# A minibinder against Staphylococcus aureus cystathionine beta-synthase

The target is the O-acetylserine dependent cystathionine beta-synthase of Staphylococcus aureus, an enzyme of sulfur amino acid metabolism, possibly represented here by only one domain. Its site is a mostly helical surface bordered by loops, against which a 92-residue binder lays its beta strands and their connecting turns.

Target: MKKGFIHLIGMSDEGASMITYDLIGNTPLVLLEHYSDDKVKIYAKLEQWNPGGSVKDRLGKYLVEKAIQEGRVRAGQTIVEATAGNTGIGLAIAANRHHLKCKIFAPYGFSEEKINIMIALGAEVSRTSQSEGMHGAQLAARSYAENMVPFI

Starting binder: GMSVLEKVKDILIPELSKLGFEFKSFDPNIRAVFYKYDEDGDVLYRVVAVRDEHDEDKATIVIFVDYAVLEMAKVKASDDIEKVVKEALEVL

Predicted starting complex, target first:
């Protein structure tokens, strides 16, 4: 199993261990033999092997870690974003890893499964009008972020 | 009545305790969260029951190894809820 695999790799030499967050972006490069011939080899990077299931794990990790590195966010603060799906999963993973709150505005029309994954990872998700699309979600996210400063 | 989320949580508490999980949190309007840790103190498994956004008579169980989804199971009030929950946990 995955635990046993990690044990075999890390425990026999120096006890190094890795969690799936540290494997974001370490995806296989595989030859697509069906689409290749003697003159041209076609390869694919299997981004579905990221823990959140998509290349957007890389984006979520980058955005959150860059914000932390630049001092723009600290523990307990909230990442706010308007997103169509997989970016939200990537952000939810990174926020969970770094103990940040995550607020996502998503238009209706997204996969219910992706929304459930974001919520399961601790994100708060608000749905916005499908007819207003991503623009409506972006406006809602901006409004939310502007109103986060508490009344004193 | 109890919502499907509440019923699923009540089944998950004893079943996941047998498997070494900790009950981490419950918000009756959002989710119930369970973690199992490895020897190093890192989260090895997550089990989260999520309330349906529109229907208190539905919930979804999401099972992770670390951050990777291992299984998802939809639960409805019309199901044999205990059976559905226990079957979802068989991946553990």

All structures and outcomes here come from computational prediction, with no laboratory measurement behind them. Each variant carries one replacement in the binder and is compared with the parent, the best design up to that point.

## The binder's 66–67 loop and the adjoining strand

Asp66Gln underperforms in silico by a wide margin. In the parent, this loop aspartate lies against target Ile19 and Thr20 and hydrogen-bonds to Thr20, including its backbone. The variant yields no reliable binding pose, so its contacts cannot be read. Glutamine both removes the charge and lengthens the side chain.

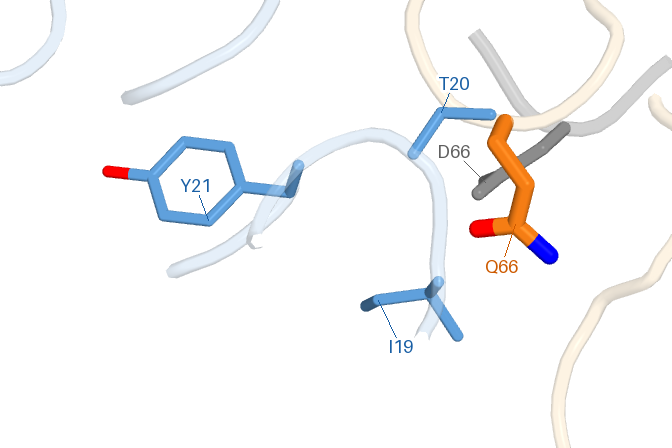
Asp66Gln, laid onto the parent's pose near target Ile19, Thr20 and Tyr21, with the old side chain gray, the new one orange and target residues blue. Only one of the repeated predictions is pictured each time, with dashes for its possible hydrogen bonds; only those that persist from model to model count as bonds in the text.

Asp66Asn leaves the modelled interface about as good as before. Asparagine reproduces the aspartate's contacts, and binder Ala68 picks up target Phe5. Since a neutral amide of the same length serves, glutamine's extra reach is the likelier problem. The parent keeps Asp66.

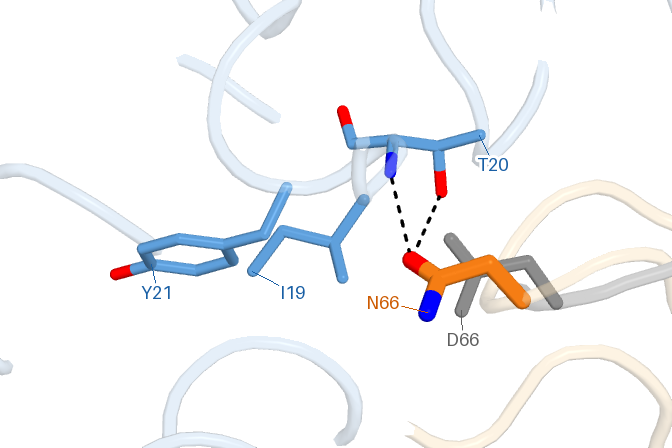
Asp66Asn beside target Ile19, Thr20 and Tyr21.

Tyr67Gln is expected to hurt. The tyrosine nestles among target Tyr21, Ile93, Asn96, Arg97 and Leu121, hydrogen-bonding to Asn96 and the Arg97 backbone. Glutamine still bonds to Asn96 and finds the Ile93 backbone, but loses Tyr21 and Arg97, while binder Arg31 and Asp42 also shed contacts. A flexible amide apparently cannot replace the ring's broad surface.

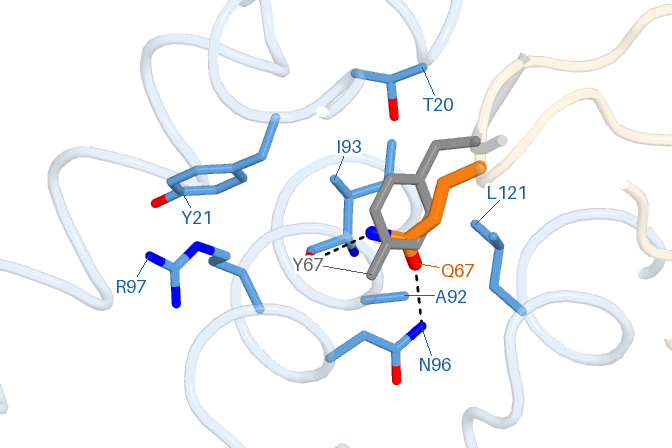
Tyr67Gln among target Tyr21, Ile93, Asn96, Arg97 and Leu121.

Ala68Val outperforms the parent in silico. At the start of the binder's fifth strand, alanine touches only target Pro51, whereas valine also reaches Phe5 and Thr20. Binder Arg31 gains a hydrogen bond to the target Ala123 backbone, and the backbone of binder Tyr67 loses one to target Thr20. The branched side chain probably fills spare, largely nonpolar space. This variant becomes the parent.

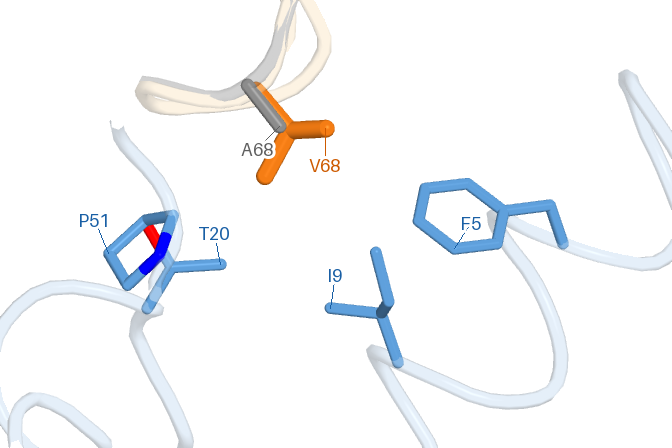
Ala68Val with target Phe5, Ile9, Thr20 and Pro51.

## The target's helices and their flanking loops

With Arg31Glu, the modelled interface deteriorates sharply. From the binder's second strand, arginine rests on target Ile119 and Gly122 and hydrogen-bonds to the backbone of Ile119 and Ala123. Carbonyl oxygens exposed at the end of a helix suit a positive hydrogen-bond donor. Glutamate offers the opposite chemistry, which may be why no dependable pose emerges.

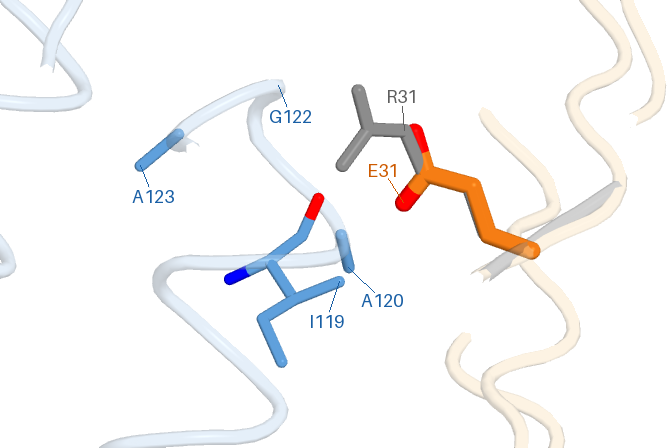
Arg31Glu, laid onto the parent's pose near target Ile119, Ala120, Gly122 and Ala123.

Tyr67Asn is expected to hurt badly. The tyrosine spans the pocket from target Tyr21 to Leu121, but with asparagine the binder cannot be placed with confidence. Shorter even than glutamine, this amide presumably leaves too much of the pocket empty.

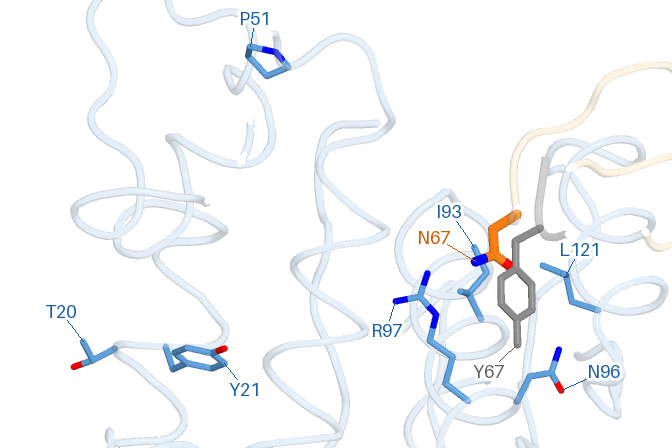
Tyr67Asn with target Tyr21, Ile93, Asn96, Arg97 and Leu121.

Leu70Ala performs on a par with the parent in silico. The leucine, on the fifth strand, only grazes target Ile6, and alanine makes no lasting contact. Little seems to depend on that touch, and Leu70 stays.

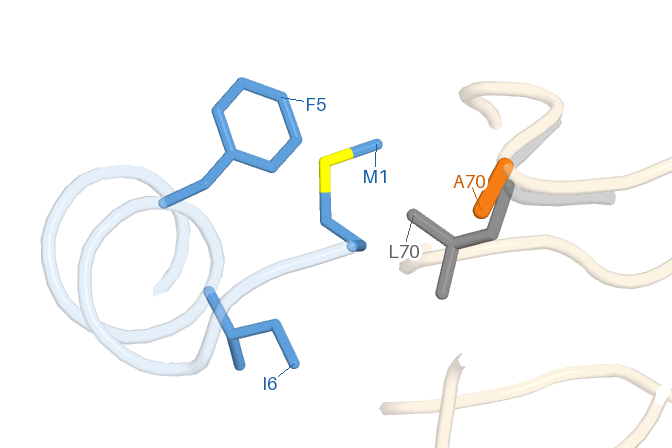
Leu70Ala near target Met1, Phe5 and Ile6.

Asp42Asn is expected to help, and it joins Val68 in the new parent. The loop aspartate hydrogen-bonds to target Ser17 and leans on Ile19, while asparagine merely brushes both. These weaker contacts do not explain the gain. One possibility is that a neutral amide is less costly than a carboxylate to shield from water beside Ile19.

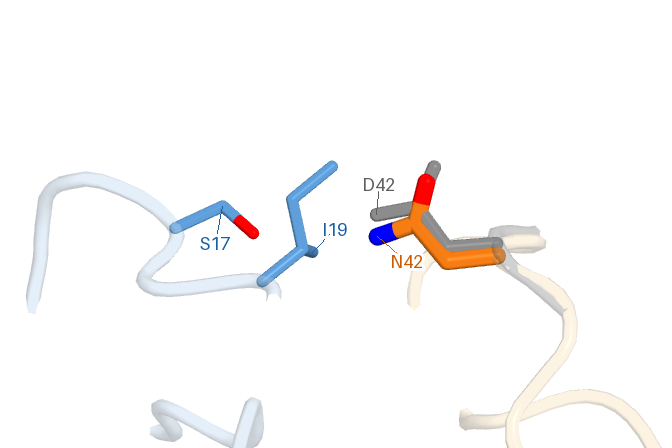
Asp42Asn beside target Ser17 and Ile19.

Tyr67Asp underperforms heavily in silico. Aspartate forms a salt bridge with target Arg97, as does binder Asp66, and the backbone bond to target Thr20 returns. Yet of the ring's packing partners only Ile93 remains, and the bond to Asn96 disappears. Binder Arg31 also loses its bonds to the target backbone. Charge pairing appears to be a poor exchange for filling this pocket.

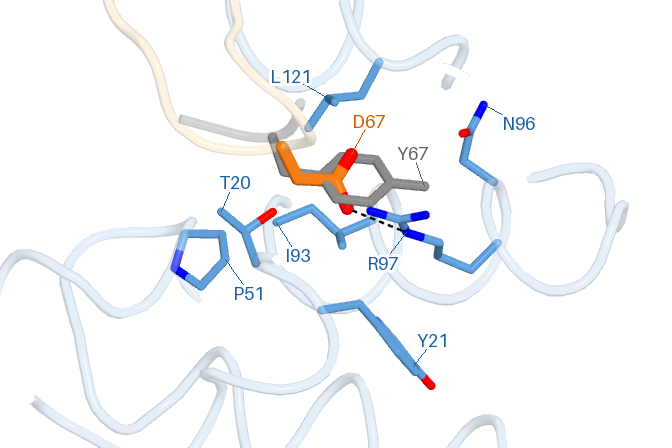
Tyr67Asp with target Thr20, Ile93, Asn96, Arg97 and Leu121.

## The rim of the interface and the binder's termini

Ser3Thr is expected to make little difference. Near the binder's amino terminus, neither serine nor threonine holds a contact with the target, so the added methyl group has nothing there to engage. The parent is unchanged.

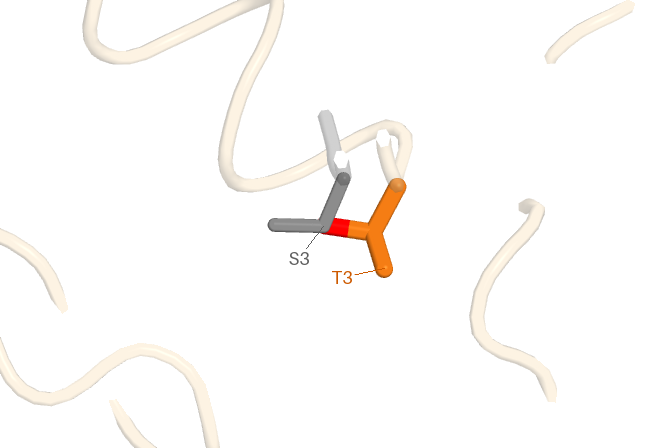
Ser3Thr, with no target residue close enough to be drawn.

With Glu53Gln, the modelled interface holds level. This loop glutamate forms a salt bridge with target Arg127 but also lies near the like charge of target Glu112. Glutamine keeps a hydrogen bond and packing with Arg127, and neither it nor binder Asp52 shows an unfavorable approach to Glu112. Lost attraction and relieved repulsion may cancel. Glu53 is retained.

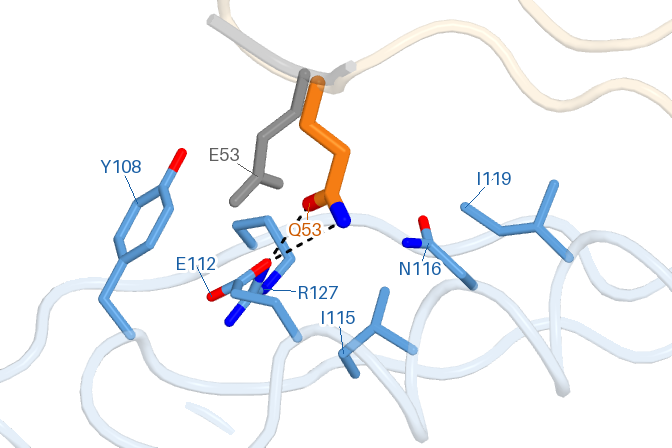
Glu53Gln near target Tyr108, Glu112 and Arg127.

His54Asp ties with the parent in silico. In the same loop, histidine lies against target Tyr108, and aspartate hydrogen-bonds to it instead. The rim seems to accept either kind of contact, and the replacement is not carried forward.

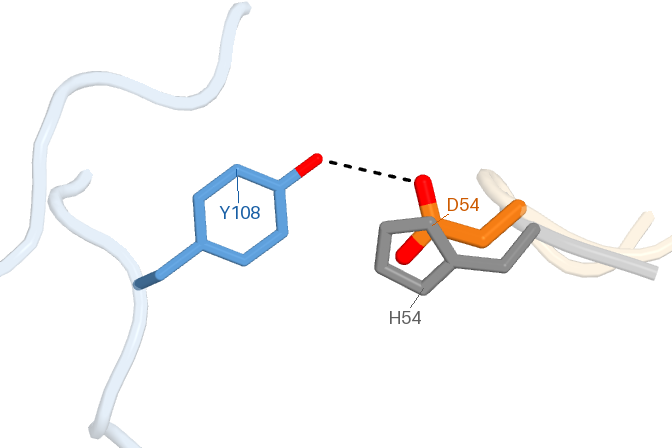
His54Asp beside target Tyr108.

Leu92Trp is expected neither to help nor to hurt. The binder's terminal leucine has no stable partner on the target. Tryptophan skims target Lys3 and Ile6, and binder Val91 comes to rest on Ile6, but such glancing contacts probably bury little surface. Leu92 remains.

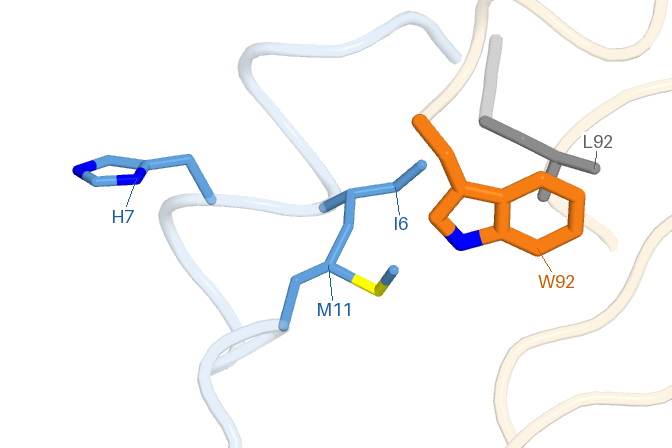
Leu92Trp near target Ile6, His7 and Met11.

## The sheet face and the pocket beside it

The modelled interface deteriorates greatly with Val50Tyr. Valine, on the third strand, sits against target Ile119 and Ala120. Tyrosine keeps both and adds packing and a hydrogen bond with target Asn116. However, binder Thr60 loses its own bond to Asn116, and binder Met72 leaves target Glu113. The bulky ring may wedge the sheet away from the helix.

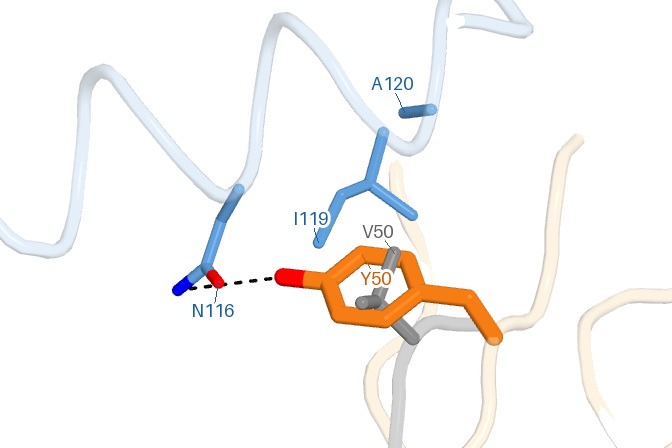
Val50Tyr against target Asn116, Ile119 and Ala120.

Tyr67Ile underperforms in silico. Isoleucine keeps target Ile93 and Leu121 and adds Thr20 and Pro51, but gives up Tyr21, Asn96 and Arg97, along with the tyrosine's hydrogen bonds. Elsewhere, binder Leu70 gains target Phe5, and binder Phe64 loses target Ile117. Nonpolar bulk alone seems to satisfy only part of the pocket.

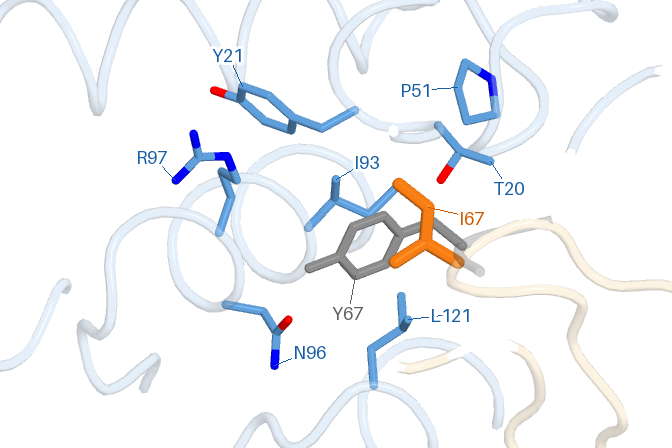
Tyr67Ile among target Thr20, Pro51, Ile93, Asn96, Arg97 and Leu121.

## The resulting complex

The best design overall is Ala68Val + Asp42Asn. It far outperforms the starting binder in silico, and its interface is predicted with confidence.

Final binder: GMSVLEKVKDILIPELSKLGFEFKSFDPNIRAVFYKYDEDGNVLYRVVAVRDEHDEDKATIVIFVDYVVLEMAKVKASDDIEKVVKEALEVL

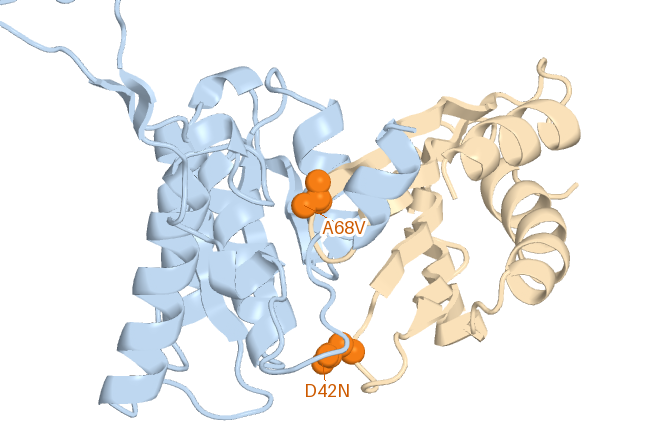
The whole final complex, with the target pale blue, the binder pale orange and the side chains changed by Ala68Val + Asp42Asn as orange spheres.

## What this target asks of a binder

The predictions favor tyrosine at binder position 67, where a ring can pack from target Tyr21 to Leu121 while a hydroxyl supplies hydrogen bonding. Every smaller substitute tried, whether amide, acid or aliphatic, does worse. They also favor a long, positive donor at binder position 31, facing the target backbone at Ile119 and Ala123, and a short polar residue, aspartate or asparagine, at binder position 66 against target Thr20.

Compact valines suit binder position 68, beside target Thr20 and Pro51, and binder position 50, against target Ile119 and Ala120. Binder Val48, Val62, Phe64 and Val69 complete the nonpolar face over target Ile117, Ala120 and Leu121, though they are not varied here. At binder position 42, neutral asparagine is preferred to aspartate for uncertain reasons.

Binder positions 3, 53, 54, 70 and 92 tolerate the replacements tried without benefiting. The models argue against a longer side chain at 66, an acid at 31, a large ring at 50, and giving up the ring at 67, even in return for a salt bridge.